The target is a bacterial iron complex transport system ATP-binding protein.

Target sequence: MTLKISSLEVGYGKRQVVKGANLTVEKGELIGLLGSNGSGKSTLIKTIAGINSQTKGTITWNGDTDLTRLARKDLARIVAYVPQSIGLSFGLDIREAVLLGRTPYFGTRPRDEDWAHVDAAMERMGLDELGDRAVTELSGGQGQRVLIARALAQDPQILLLDEPTSALDIRYQWQTLEVARDVTRKNNVAAVIAIHDLNQAARFTDRVVFLQDGVVIAEGRPAEVYSPELIKRVYGVDVELSTHKGFVQVHPLSEHGHAQLGLQPATSEPVRAPRLAEQREYATA

Starting minibinder sequence: MVKKKNLEKHLKELDKALQKLAKKAAGGKKSKKVKMEVEEEDGIATVTIDLTGVKAPLFDVMHEIYAHVEFGLKKITYDKDTDKITLIFDVED

Modelled complex:
């Protein structure tokens, strides 16, 4: 079963943002969507999610299902969208907030099955003991976990994550990426994650897709597609590459480059010869 | 960023759904109208939903909001003192 995006064009008024994008995502596959700000990542994801309408092209699921023609409830049973961030400030507790993910499945009252999905999603995200807490009491990291749990409760076939780690500290970033990878494989979903950190993409995704100026310019496994030339073209940053534990690593050659790639700045030694870390290939564990 | 035209379409559907919900909660006869106002400035759309006099439970209102505009929603707040919900969207033509 395949999510297929063919010659997709999306614009806002007279400005075209996605300019003929082609992309295929298989069930069980987590795709990292990469590119600089303004390359069309969020627009592409939001269009698959049904928030925006394409001007041209097709979005199909399972060979012949046109996602752009589905009623909203039918689309929501197939596609779950995790936004970049959302200010959670309303009068629901966490369990009720996660229940909103079951909206496509019940009209008036949730069923026992809906609560079972909620409880499973909350346990998966480490929220099971916090269910009676008000959403307004959450840290940013806990809030993001609620958003992901809500998407999981939806029981989707397609999972779209729009920069889900951008506001999180490093621990929650890793937890989020691990959950995305694990859900993709265990639930056999087709997943797309828009992400800025090239090293996180290399570690957690099966393939990456580089967007530039609204088109896909490269795709493949990170170790096969990453090159200093491609990264310079897309991000304007000089880098070198290494391998660590079977994963390609990107090392910006300047402190400015770390920020442009969404990476932590290189740590300098206080004296003699601060330098970007260089790593060697290791056996995969 | 949400395309303004798509947001406007979904907000019209949400408004219809909220009026139906308010009528149902009032027993199907006479109900206070849900008032929805949209303001846009500098690429930000602010939607205010005034629930004054509306008997629908908050969860049911939130259920309809999520059914219609979840994908574009940047922030949502509820002010219990004014009985107003505020939705924030980043928008573009």

All structures and binding effects described here are computed predictions, not measurements.

F59I and Y66L on the binder: predicted binding is down relative to the starting sequence. Both positions lie on helix 2. Phe59 rests against target Leu92, Glu96, Leu99, Leu100 and Phe106, while Tyr66 meets target Leu100 and hydrogen-bonds to Arg150. The mutant cannot be placed on the target with confidence, so its contacts are unknown, but the smaller aliphatic side chains may cover this largely hydrophobic surface too poorly. The starting design remains the parent sequence.

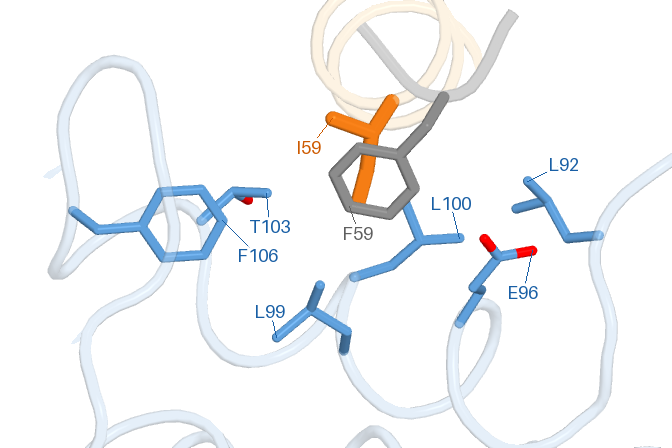
The F59I site, with the old side chain gray, the new one orange, and target residues including Leu92, Leu100 and Phe106 blue. In every panel, a dashed line is a polar contact in that particular model; a bond that most other predictions lack is treated as absent in the text.

The G72F/D93T mutant is predicted to bind about as strongly as the parent sequence. In a binder loop, Phe72 leans on target Ile51, which glycine only grazed, while the terminal residue 93 loses its backbone hydrogen bond to target Gly13. Contact with target Phe90 passes from binder Met62 and Ile76 to Thr77. Gains and losses may cancel, and neither mutation is kept.

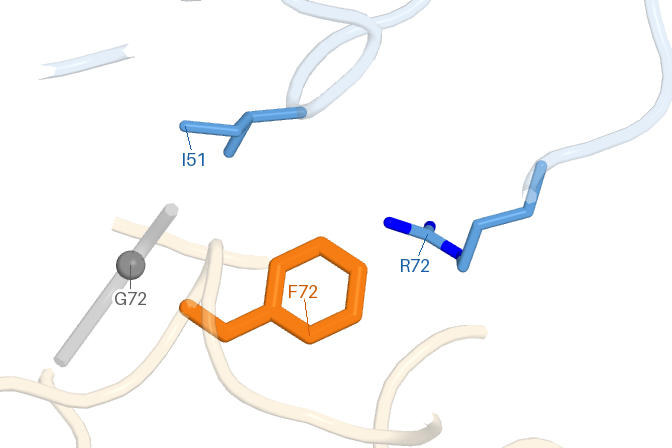
G72F on the binder, beside target Ile51 and Arg72.

Should E70K and K74A be made, recognition of the target is expected to continue essentially unaltered. Reversing the charge at binder loop position 70 removes a salt bridge to target Arg150, whereas Lys74 on strand 3 has little contact to lose. New interactions may compensate: binder Glu13 pairs with target Arg72, and binder His63 hydrogen-bonds to the backbone of target Phe106. The parent sequence stays.

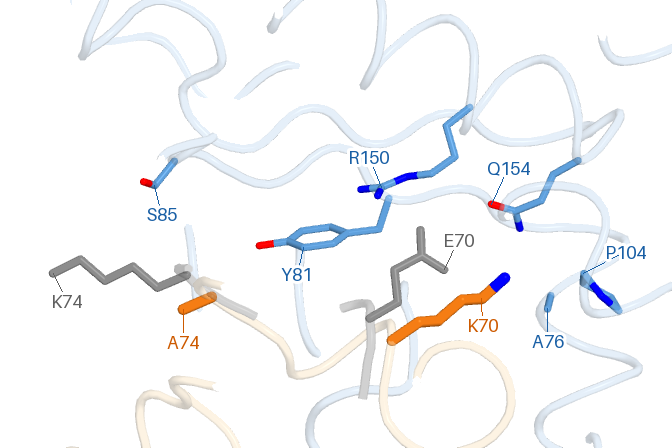
E70K and K74A, with target residues including Ser85, Arg150 and Gln154.

As I read the prediction, F71Y with I76V is a non-event for binding. Tyr71 preserves the binder loop's contacts with target Ala49, Ile51 and Tyr81, reaches Arg72, and hydrogen-bonds to Gln154 and the Val79 backbone. Those bonds may only repay the cost of taking a hydroxyl out of water. On strand 3, Val76 keeps the backbone hydrogen bonds to target Gly87 and Ser89 and the contact with Phe90. Neither mutation is retained.

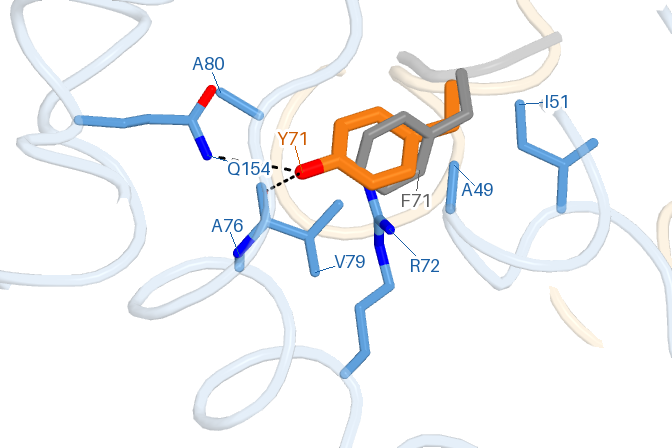
F71Y among target residues including Ile51, Val79 and Gln154.

H63S and I76V on the binder: modelled binding is up relative to the parent sequence. His63 on helix 2 hydrogen-bonds to target Thr103 and lies against Phe106, yet the smaller serine only brushes Leu100 and Thr103. Val76 again preserves the strand contacts, and binder Asn6 gains a hydrogen bond to the backbone of target Ser53. The local contacts do not explain the gain, although a small residue might let the helix settle more comfortably. This mutant becomes the parent sequence.

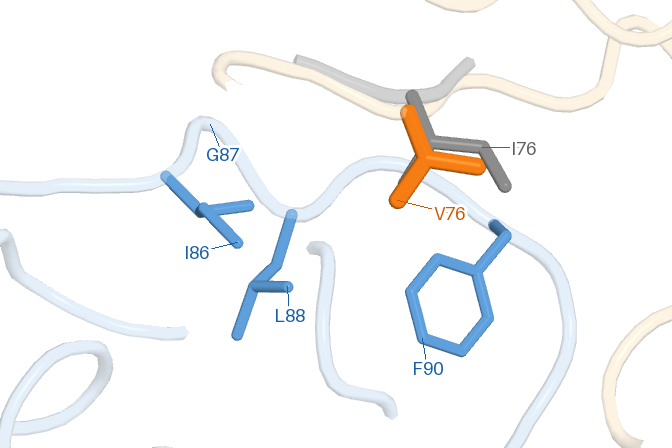
I76V beside target Ile86, Gly87, Leu88 and Phe90.

The interaction made by the H10K/K75Y mutant loses a great deal of predicted strength against the parent sequence. His10 on helix 1 hydrogen-bonds to the backbone of target Ile51, which the more flexible lysine scarcely contacts. Tyr75 on strand 3 adds target Ser89 to the existing Gly87 contact, but binder Met1 lets go of target Tyr12 and Asn52. Looser anchoring of the binder's N-terminal region is a plausible cause, and both mutations are discarded.

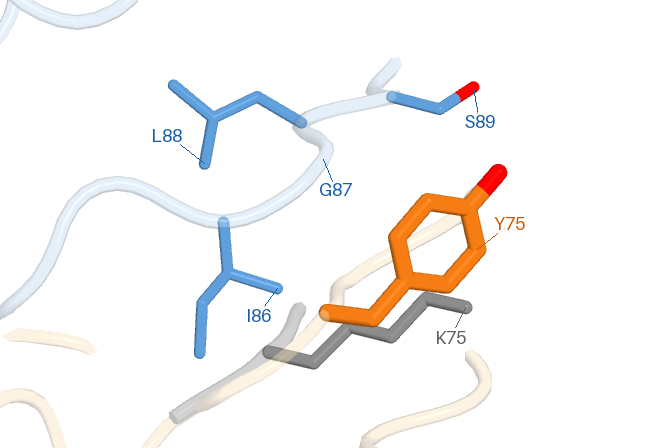
K75Y alongside target Ile86, Gly87, Leu88 and Ser89.

Should K3Y and F59Y be made, recognition is predicted to deteriorate. In the binder's N-terminal loop, Lys3 hydrogen-bonds with target Gly11, Asn52 and Ser53, whereas tyrosine retains only the contact with Tyr12. Tyr59 gains a hydrogen bond to the backbone of target Leu99 but gives up Leu92, Glu96 and Phe106, suggesting that accommodating the hydroxyl displaces the ring. Either change could be responsible, and neither is kept.

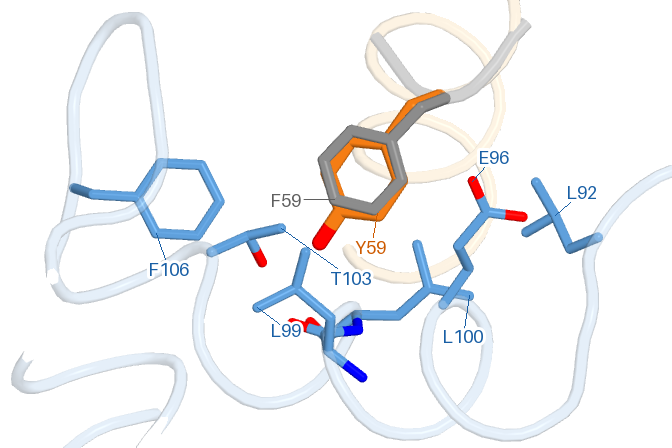
F59Y with target residues including Leu92, Leu99, Leu100 and Phe106.

I take N6L with K75E to be a gain for predicted binding. Leu6 on helix 1 trades hydrogen bonds to target Ser53 for light contact with Tyr12, Ile51 and Asn52, a partly nonpolar patch that may suit leucine. Glu75 touches target Gly87 just as lysine did. The benefit may be indirect: although binder Met1 loses contacts, binder His10, Glu13 and Phe59 gain them with target Ile51, Arg72 and Thr103, respectively. Both mutations enter the parent sequence.

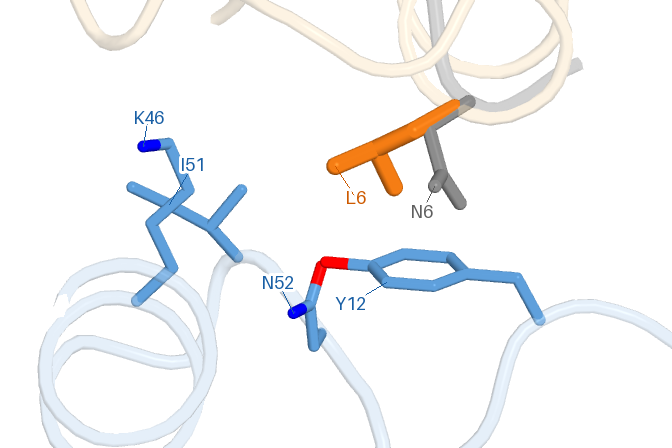
N6L near target Tyr12, Ile51 and Asn52, with the old binder laid onto the new pose.

E70G and F71S on the binder: computed binding is down from the parent sequence. Gly70 cannot form the salt bridge to target Arg150. Phe71 spans target Lys46, Ile51 and Tyr81, but serine reaches only Ile51. Since losing the salt bridge is tolerated in the E70K/K74A mutant, the missing ring is the likelier cause, though glycine may also loosen the loop. The pair is dropped.

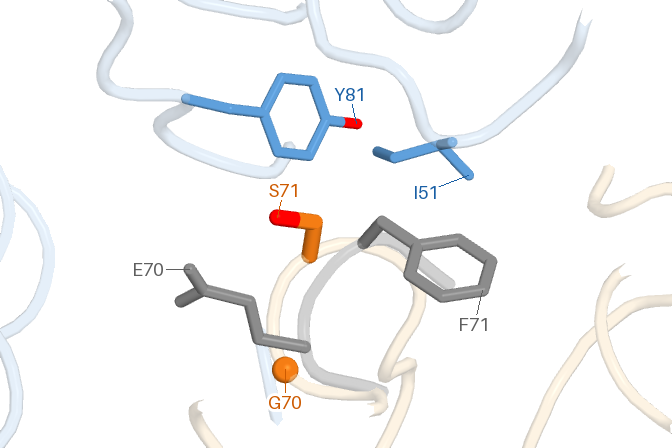
F71S and E70G near target Ile51 and Tyr81, with the old binder superposed on the new pose.

The modelled interaction of the S63L/L73H mutant is far weaker than that of the parent sequence. Leu63 reaches target Leu100 and Phe106, but the binder shifts, and its Phe59 loses contact with Leu100. In the loop after helix 2, the more polar His73 abandons leucine's hydrophobic contact with target Ile86. Crowding at one site and lost packing at the other could both contribute. Neither mutation is carried forward.

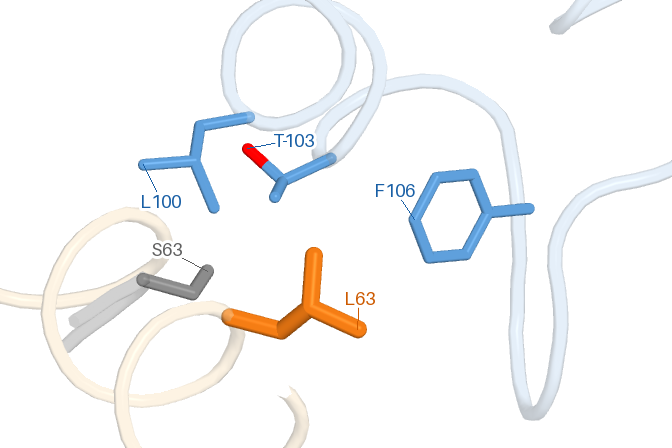
S63L facing target Leu100, Thr103 and Phe106.

Should K3I and F71P be made, recognition is expected to deteriorate sharply. Ile3 lies against target Tyr12, as lysine does. Pro71 still meets target Ile51 and Tyr81 but loses Lys46, and the salt bridge from binder Glu13 to target Arg72 disappears. These changes seem modest for so large a loss, so proline's rigid backbone may also strain the loop. The parent sequence is unchanged.

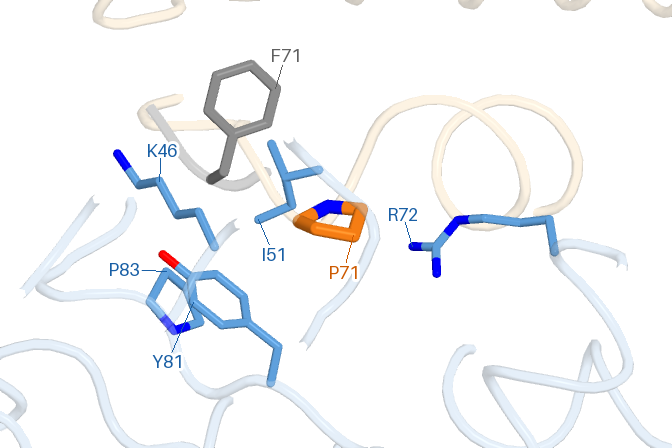
F71P among target residues including Lys46, Ile51 and Tyr81.

On my reading, M62H with Y66F makes little difference to predicted binding. His62 on helix 2 keeps methionine's contacts with target Phe90, Leu92 and Leu100 and adds a hydrogen bond to the Phe90 backbone, perhaps offsetting the cost of burying a polar ring. Phe66 meets target Leu100 and Arg150 just as Tyr66 does, which in this parent sequence no longer hydrogen-bonds to Arg150. The pair is not adopted.

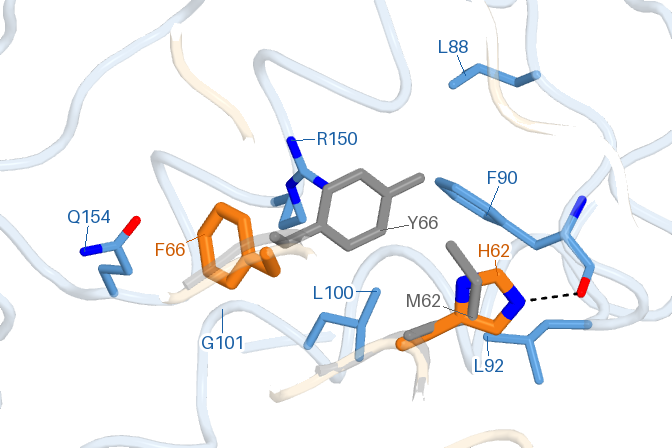
Y66F and M62H with target residues including Phe90, Leu92, Leu100 and Arg150.

F59S and H68Y on the binder: predicted binding falls far below that of the parent sequence. Phe59 covers target Leu99, Leu100, Thr103 and Phe106, while serine merely skims Leu92 and Leu100. Farther along helix 2, Tyr68 makes closer contact with target Arg72 than histidine does, but this apparently cannot make up for uncovering the hydrophobic patch. Both mutations are rejected.

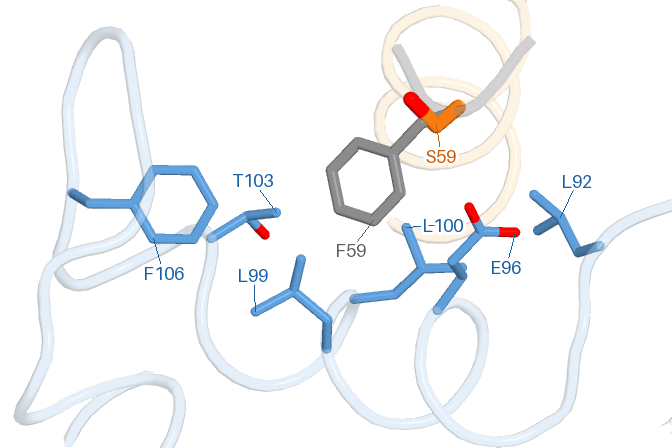
F59S opposite target residues including Leu99, Leu100, Thr103 and Phe106.

The interaction made by the E70G/F71V mutant is computed to lose strength against the parent sequence. The salt bridge to target Arg150 is again absent, and binder His10 releases target Ile51. Val71 retains target Ile51 and Tyr81 but not Lys46. With Gly70 present, valine and serine both fall short, which hints that position 71 needs a broad ring as well as hydrophobicity. The parent sequence stands.

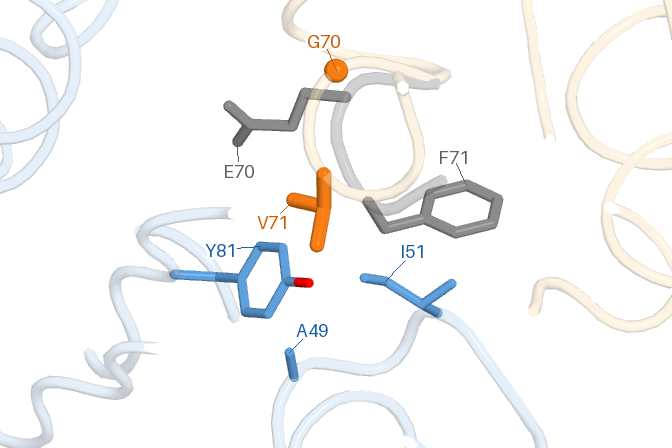
F71V and E70G near target Ala49, Ile51 and Tyr81, with the old binder overlaid on the new pose.

Should Y66F and T77S be made, recognition is predicted to improve. Phe66 keeps target Leu100 and Arg150 and now also meets Phe90, so removing the hydroxyl may let the ring sit closer to nonpolar neighbors. Ser77 on strand 3 touches target Ser89 as threonine did. Because Y66F brings no gain alongside M62H, the benefit may depend on Met62, on Ser77 or on both. The two mutations are kept.

The best design thus carries N6L, H63S, Y66F, K75E, I76V and T77S. It is predicted to bind far better than the starting design, with a confidently modelled interface.

Final sequence: MVKKKLLEKHLKELDKALQKLAKKAAGGKKSKKVKMEVEEEDGIATVTIDLTGVKAPLFDVMSEIFAHVEFGLKEVSYDKDTDKITLIFDVED

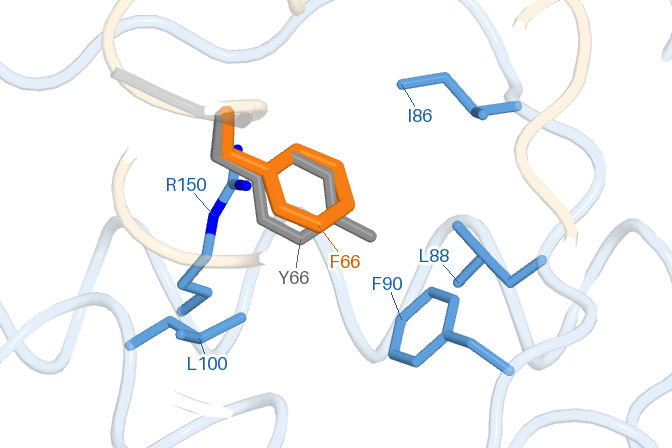
Y66F with target residues including Phe90, Leu100 and Arg150.



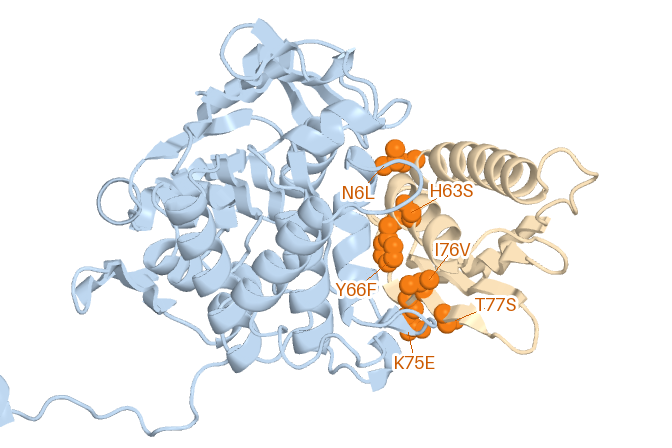
The whole final complex, with the target pale blue, the binder pale orange, and side chains that differ from the start as orange spheres.

Against this target, the predictions favor a hydrophobic face on binder helix 2, where Leu58, Phe59, Met62 and Phe66 cover target Phe90, Leu92, Leu99, Leu100 and Phe106. They favor phenylalanine at binder position 59, an aromatic ring at 66 and a small residue at 63, whose serine hydrogen-bonds to target Thr103 in the final model. In the following loop, they favor an aromatic residue at 71 against target Ile51 and Tyr81, and leucine at 73 against target Ile86. Strand 3 pairs with target Gly87 and Ser89 through its backbone and accepts smaller side chains at 76 and 77. Binder His10, Glu13 and Glu70 supply polar links to target Ile51, Arg72 and Arg150, respectively, although the Glu70 link appears dispensable.

The predictions disfavor mutants that replace binder Phe59 or His10, remove the aromatic ring at 71, or combine bulk at 63 with polarity at 73, and extra hydrogen bonds bring no reliable gain. Because every mutant carries a pair of mutations, these preferences for individual positions remain inferences.